# Changes to a minibinder against a *Clostridium thermarum* DUF6385 protein

The target is a DUF6385 domain-containing protein from *Clostridium thermarum*.

Target sequence: MLTKKNTIYTGDAGKQFKESCYKVTTSANYCNSKEVNTSQYSIITFFAVNEGGDCATVKLQISPNNSLYIDDGDQVVIKPGEMKAFVPVIFAKYTRLCYKSLGSNSTILKIIIQGWV

Starting binder: SLERRVREAAALLSPDRARQLRQAEREFRGMSNIELADKIAEILDGVTDKETIRNVLLAFTAMPREAQ

Computed backbone of the complex, before any changes:
């Protein structure tokens, strides 16, 4: 069972830094991370860390309504031990990561979401 | 430019939705990001064409916002 950690830090002038961290296992088909309402953030970054032994393919998607999603940028390959960062370029209410195995074997991705609200 | 992005997105929308987009273009300076996101959802309600969705989102991305 994957454990999710959520942390809120309140800084000067009442700004809040939010952090979310959890792990997923890739499969042959794209799976989606839990969506984030990114219209609430002034700055947000998604990270994917490949903690397993095989490559993963990861991309960012955006949506106005959490029903239909389009890609925000190209997919990337994340090798074992690598981390990649994703920052949405297109303004939208919802943002998520999509991920899959590159090859026939699964891997484990740690997803980290950080930003200011 | 914002004008070009709005024109391109409006060309893919029904007349009623295009009017809503042009209204948002006139009004965005008084709107928060949350309000803009809700307006986008209204304009795109029931729209399934991904090219149309992308172009509308690009138009709103081009709208400058006071909160940075």
């Amino acid at each position: 069972m994957l454990t999710k950690k959520n942390t809120i830090y309140t800084g000067d002038a009442g700004k809040q830094f939010k952090e979310s961290c959890y792990k997923v296992t890739t499969s042959a088909n794209y799976c989606n991370s839990k969506e984030v309402n990114t219209s609430q953030y002034s700055i947000i970054t998604f990270f994917a860390v490949n903690e397993g032994g095989d490559c993963a393919t990861v991309k960012l998607q955006i949506s106005p309504n959490n029903s239909l999603y389009i890609d925000d940028g190209d997919q990337v390959v994340i090798k074992p031990g690598e981390m990649k960062a994703f920052v949405p370029v297109i303004f939208a209410k919802y943002t998520r990561l999509c991920y899959k195995s590159l090859g026939s074997n699964s891997t484990i991705l740690k997803i980290i979401i950080q930003g200011w609200v | 430019s914002l004008e070009r992005r709005v024109r391109e997105a409006a060309a893919l929308l029904s007349p009623d939705r295009a009017r809503q987009l042009r209204q948002a273009e006139r009004e965005f300076r008084g709107m928060s990001n949350i309000e803009l996101a809700d307006k986008i959802a209204e304009i795109l309600d029931g729209v399934t064409d991904k090219e149309t969705i992308r172009n509308v989102l690009l138009a709103f991305t081009a709208m400058p916002r006071e909160a940075q």

All structures and binding outcomes here are computed, and none comes from an experiment.

## A37F, R54I and L58V

Binder Ala37, in helix 3, rests against target Phe91 and Lys93. In helix 4, Arg54 meets target Ile70 and hydrogen-bonds to the Asp71 backbone, while Leu58 touches target Ile90. Predicted affinity decreases sharply, and no reliable complex emerges. Crowding by phenylalanine or loss of the hydrogen bond could be responsible.

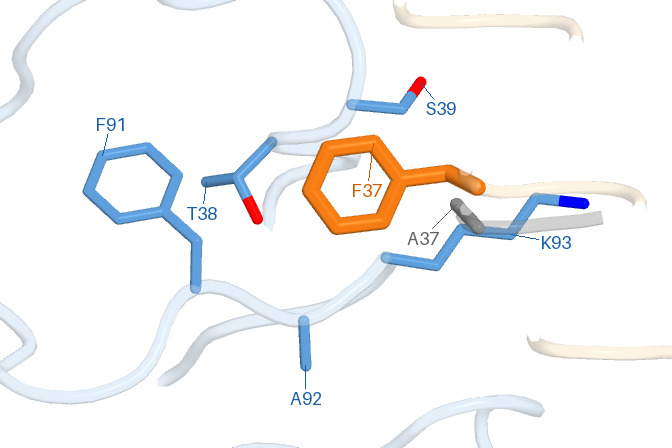
A37F beside target Phe91 and Lys93, with the old side chain gray, the new one orange and target residues blue. In every panel, a dashed line is a polar contact in that particular model; the text follows the consensus of the predictions, so the two can differ.

## I53L

Binder Ile53, in helix 4, lies against target Pro64 and Leu68. Leucine is expected to reduce affinity. It adds target Ile70, and binder Lys50 reaches Leu68, but binder Thr48 and Leu57 lose target Leu68 and Ile62, respectively. Moving the side-chain branch may unsettle neighboring packing.

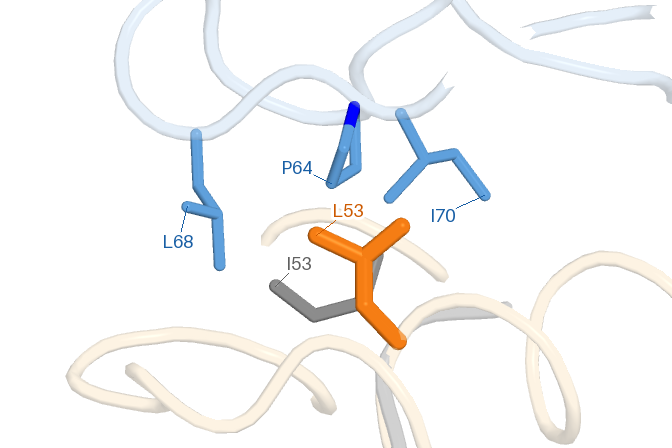
I53L with target Pro64, Leu68 and Ile70.

## A41L, T48F and L57V

Binder Ala41, in helix 3, grazes target Pro64, and loop residue Thr48 touches target Leu68. Leu57, in helix 4, contacts target Ile62, Pro64, Ile90 and Ala92. This candidate shows a large decrease in predicted affinity, and its placement is uncertain. The bulkier residues may not fit.

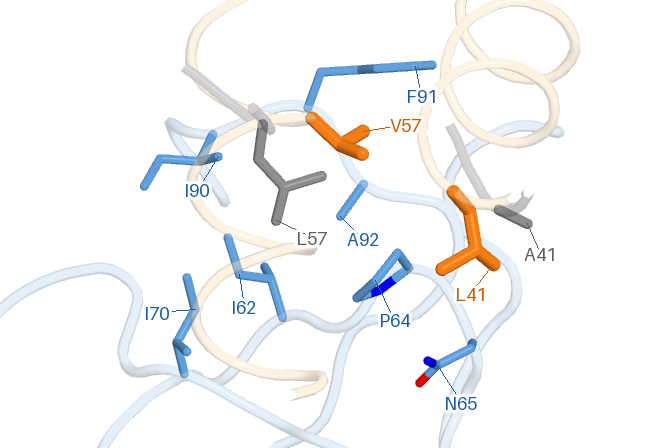
L57V and A41L overlaid on the earlier pose, near target Ile62, Pro64 and Ile90.

## I53L, L57A and P64R

These helix 4 changes replace binder Ile53 and Leu57, both against the target's hydrophobic patch around Pro64, and the binder's own Pro64, which has no lasting contact. Predicted affinity increases, making this the working design.

Leu53 again adds target Ile70, Ala57 only brushes target Ile90 and Phe91, and Arg64 lies against Phe91. Since I53L alone was unfavorable, the gain may come from relieved crowding at 57, the new arginine contact or removal of a helix-distorting proline.

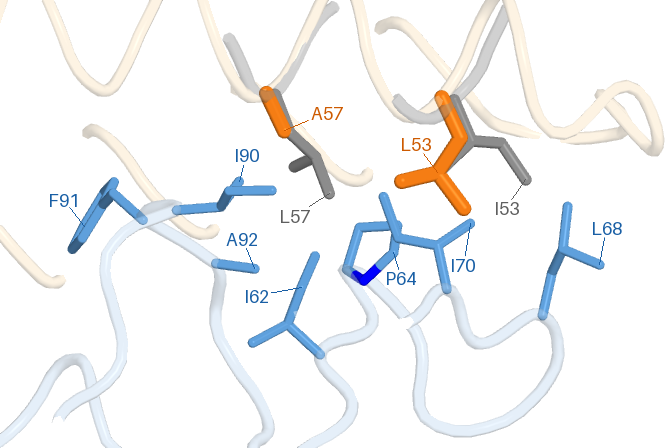
L57A and I53L near target Pro64, Ile70 and Ile90.

## L44I and A57R

Binder Leu44, in helix 3, touches target Pro64, and Ala57 skims target Ile90 and Phe91. The pair is expected to reduce affinity greatly and yields no dependable pose. A long, charged arginine probably suits this hydrophobic spot poorly, though L44I may contribute.

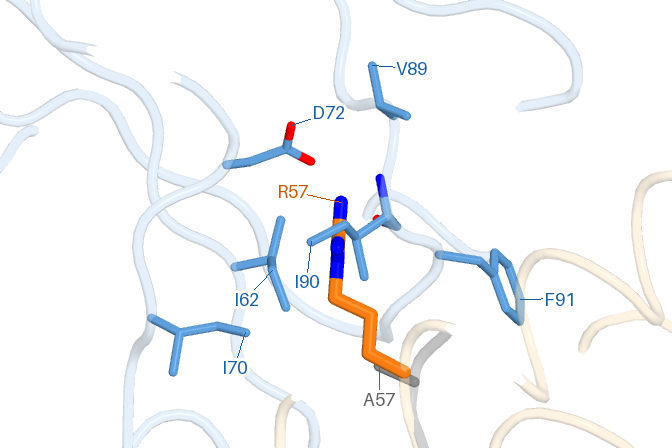
A57R overlaid on the earlier pose, near target Ile62, Ile90 and Phe91.

## A41I

Binder Ala41 makes only glancing contact with target Pro64. With isoleucine, predicted affinity decreases steeply, even though both Ile41 and binder Ile40 now pack against that proline. The added contacts do not explain the loss, but a bulky, β-branched residue may strain the fit of helix 3.

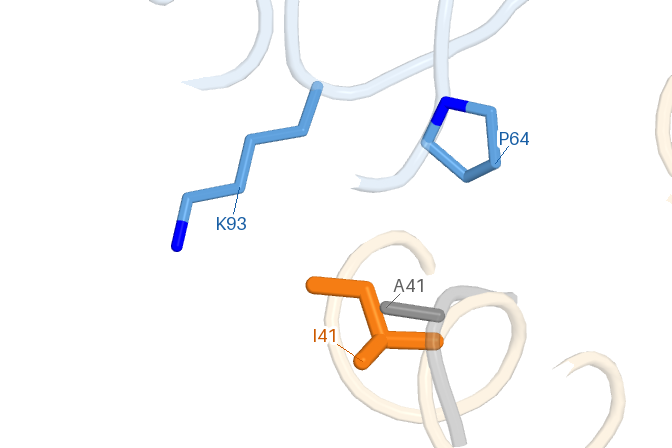
A41I with target Pro64 and Lys93.

## R54T and R65W

In helix 4, binder Arg54 engages target Ile70 and the Asp71 backbone, while Arg65 grazes target Val89. A large decrease in predicted affinity follows, with no convincing binding mode. Threonine is probably too short to replace arginine's contacts, although the tryptophan could also interfere.

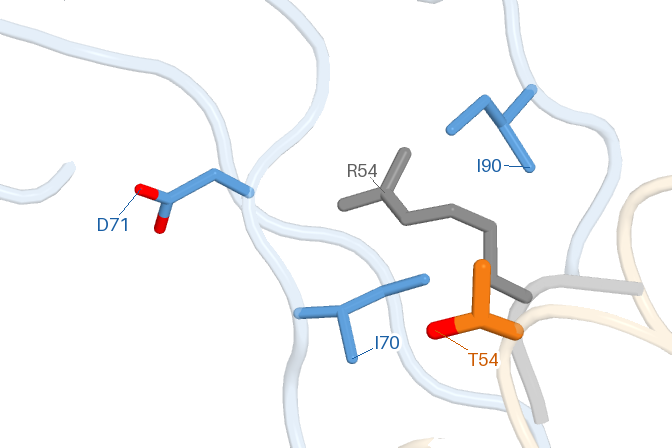
R54T near target Ile70, Asp71 and Ile90.

## A62D

Binder Ala62, in helix 4, has no persistent contact with the target. Aspartate is expected to enhance affinity, and the working design adopts it. Asp62 makes no lasting contact either, so an indirect effect, perhaps electrostatic, is likely.

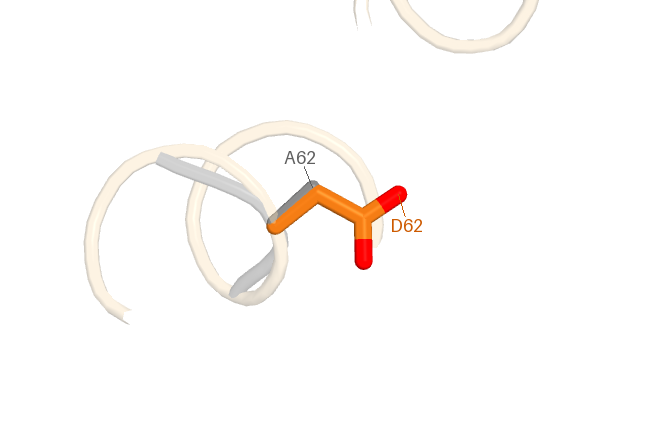
A62D, with no target residue close enough to be drawn.

## L53M, A57Q and T61W

Along helix 4, binder Leu53 contacts target Pro64, Leu68 and Ile70, Ala57 brushes target Ile90 and Phe91, and Thr61 hydrogen-bonds to the Phe91 backbone. Predicted affinity decreases markedly, and the binder finds no trustworthy position. Tryptophan removes the threonine hydroxyl, and it or glutamine may overfill the interface.

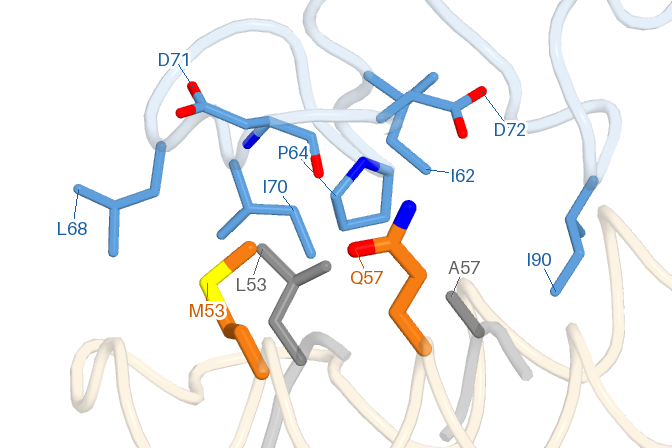
L53M and A57Q near target Pro64, Leu68, Ile70 and Ile90.

## L58M

Binder Leu58 sits against target Ile90. Methionine leaves predicted affinity essentially unchanged and is not retained. It keeps the same contact, suggesting that either hydrophobic side chain serves.

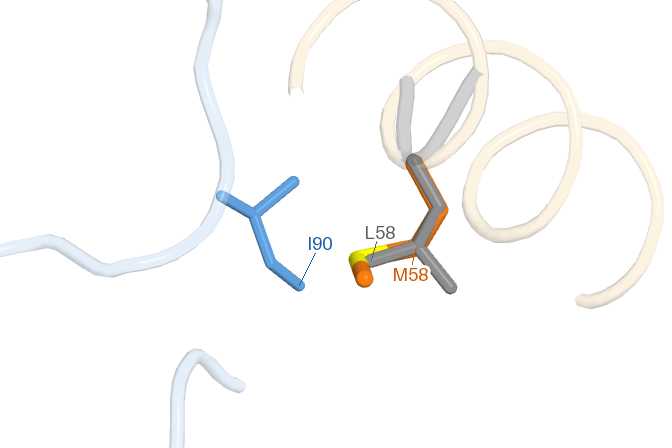
L58M with target Ile90.

## I34P and I40L

In helix 3, binder Ile34 lightly touches target Ser39, and Ile40 contacts target Phe91. Together the changes are expected to enhance affinity, and both enter the working design.

Pro34 still grazes Ser39, while Leu40 spans target Pro64, Phe91 and Ala92. Binder Leu58 loosens from target Ile90. Leucine's broader packing is a plausible cause, but proline can also suit the start of a helix, and neither change is tested alone.

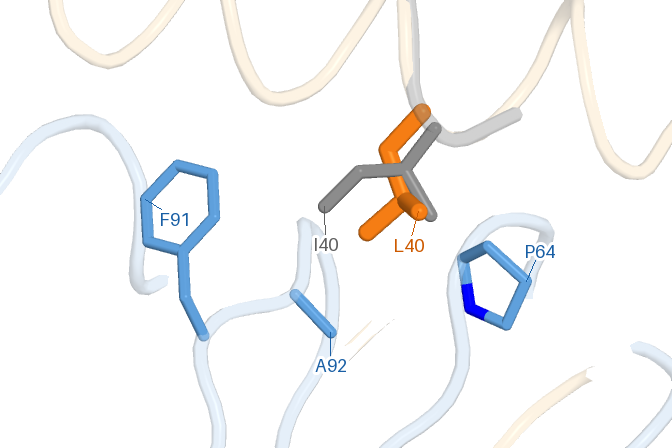
I40L with target Pro64, Phe91 and Ala92.

## L53I and T61A

Binder Leu53 covers target Pro64, Leu68 and Ile70, and Thr61 bonds to the target's Phe91 backbone. For this candidate, predicted affinity decreases greatly. Ile53 keeps the same partners, though binder Lys50 loses target Leu68. Binder Ala61 and Phe60 pack against Phe91, but the hydrogen bond is gone. That loss is the likelier cause, as isoleucine served well in the starting binder.

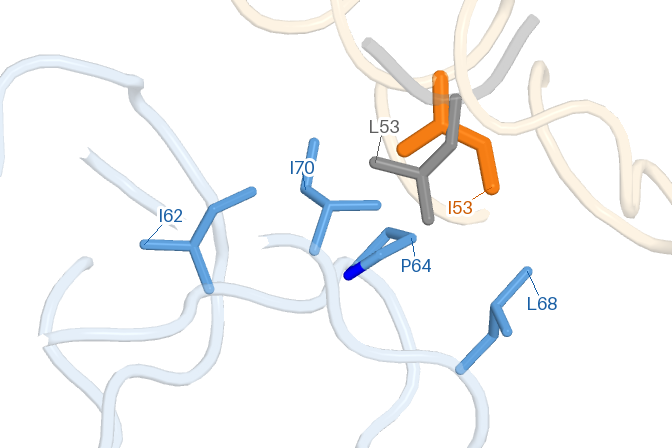
L53I near target Pro64, Leu68 and Ile70.

## P34Y, A41I and A57V

Binder Pro34 skims target Ser39, Ala41 now rests on target Pro64, and Ala57 brushes target Ile90 and Phe91. The combination is expected to reduce affinity severely, and the complex is poorly defined. A41I, already unfavorable alone, may be enough to account for this.

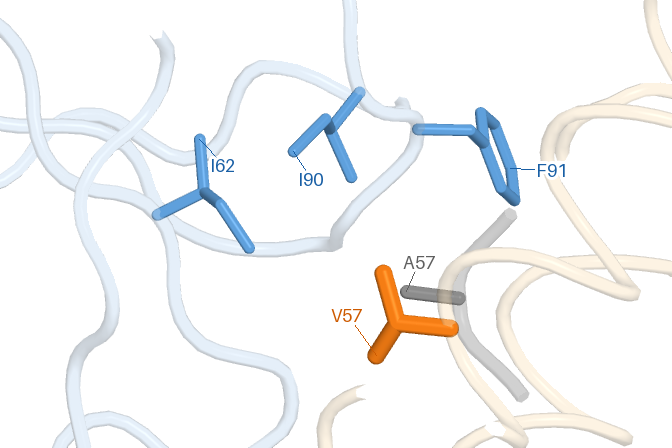
A57V near target Ile62, Ile90 and Phe91.

## A37S, L40V and L44F

On helix 3, binder Ala37 meets target Phe91 and Lys93, Leu40 bridges target Pro64, Phe91 and Ala92, and Leu44 touches Pro64. Predicted affinity decreases by a wide margin, without a credible pose. Adding a hydroxyl, shortening one leucine and enlarging another probably spoils a close hydrophobic fit.

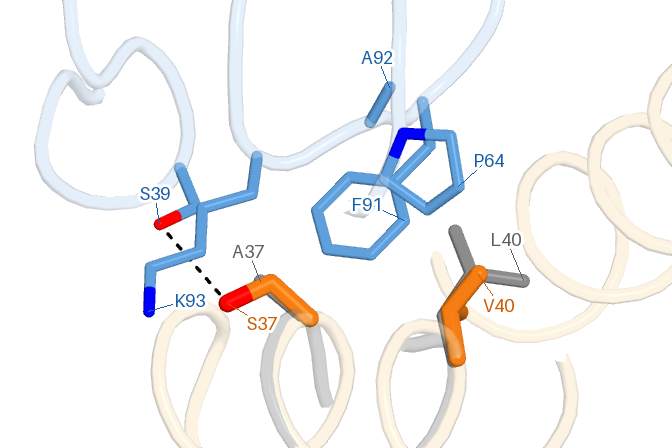
A37S and L40V near target Pro64, Phe91 and Lys93.

## A41V, L44V and A57G

Binder Ala41 and Leu44 both contact target Pro64, while Ala57 sits lightly by target Ile90 and Phe91. The result is a steep decrease in predicted affinity.

The replacements keep those partners, but other contacts shift. Binder Asn33 loses target Phe91, and Leu53 loses target Pro64 and Ile70. Binder Leu58, Phe60 and Thr61 gain target Ile90, Phe91 and the Val89 backbone, respectively. Valine and glycine favor helices less than the residues they replace, which may underlie the rearrangement.

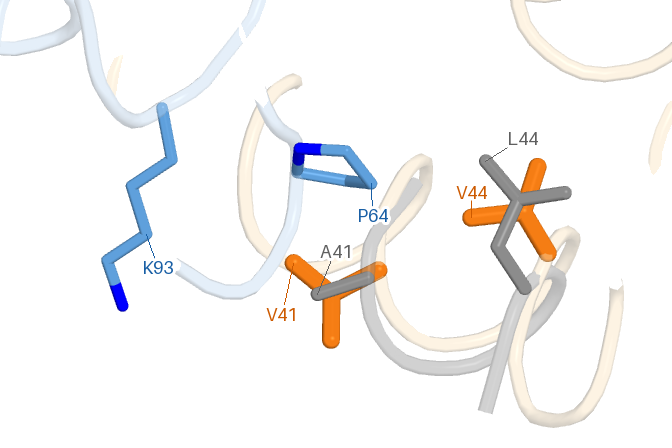
A41V and L44V with target Pro64 and Lys93.

## L40M, L44R and D49N

Binder Leu40 and Leu44 share target Pro64, with Leu40 also reaching target Phe91 and Ala92. Binder loop residue Asp49 grazes target Leu68. These changes are expected to reduce affinity strongly, and the docking becomes unreliable. Arginine's charge beside the nonpolar proline is one possible cause.

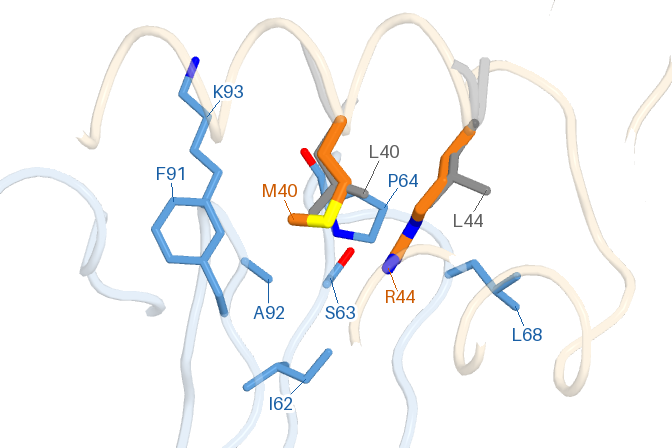
L40M and L44R overlaid on the earlier pose, near target Pro64, Leu68 and Phe91.

## L58H and F60W

In helix 4, binder Leu58 and Phe60 only brush target Ile90 and Phe91, respectively. Predicted affinity holds about steady, so the working design stays as it is. Both new rings pack more closely with those partners, as does binder Thr61, but binder Leu40 loses Phe91. The gains and loss may cancel.

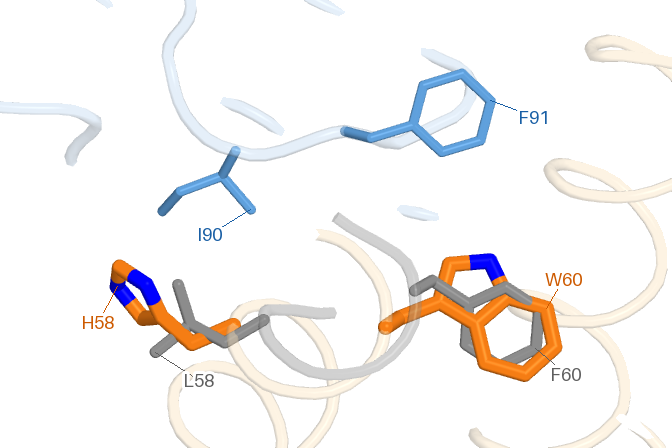
L58H and F60W with target Ile90 and Phe91.

## The final design and what the target favors

The best design carries I34P, I40L, I53L, L57A, A62D and P64R. Its predicted affinity is far higher than the starting binder's, and its interface is modelled with confidence.

Final binder: SLERRVREAAALLSPDRARQLRQAEREFRGMSNPELADKLAEILDGVTDKETLRNVALAFTDMRREAQ

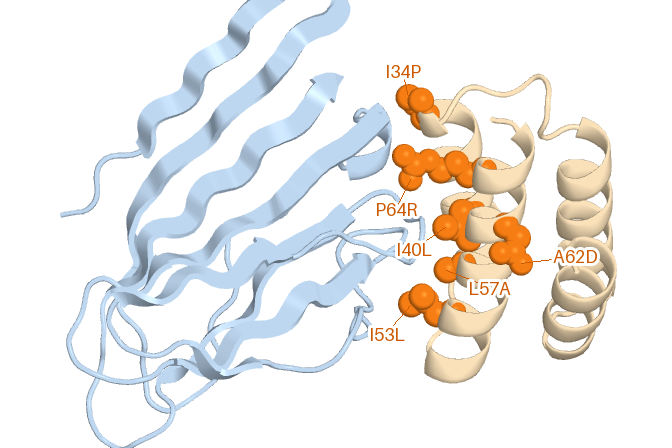
The final complex, with the target pale blue, the binder pale orange and side chains that differ from the start as orange spheres.

The predictions favor close, largely nonpolar packing against the target's loops. Target Phe91 is surrounded by binder Asn33, Leu36, Ala37, Leu40 and Arg64. Target Pro64 takes binder Leu40, Ala41, Leu44 and Leu53, while target Leu68 and Ile70 are covered by Leu53 and the long side chains of Lys50 and, for Ile70, Arg54. Two polar links complete the interface: a salt bridge from binder Asp38 to target Lys93, and a hydrogen bond from binder Thr61 to the target's Phe91 backbone.

On the binder, the predictions favor alanine at 37, 41 and 57, leucine at 40 and 44, an aliphatic residue at 53, arginine at 54 and threonine at 61, though most of this rests on combined changes. Aspartate at 62 helps without touching the target, and 58 and 60 appear tolerant. The clearest thing to avoid is isoleucine at 41. Extra bulk at 57, charge at 44 and loss of the hydroxyl at 61 also look unfavorable, and added contacts alone do not ensure higher predicted affinity.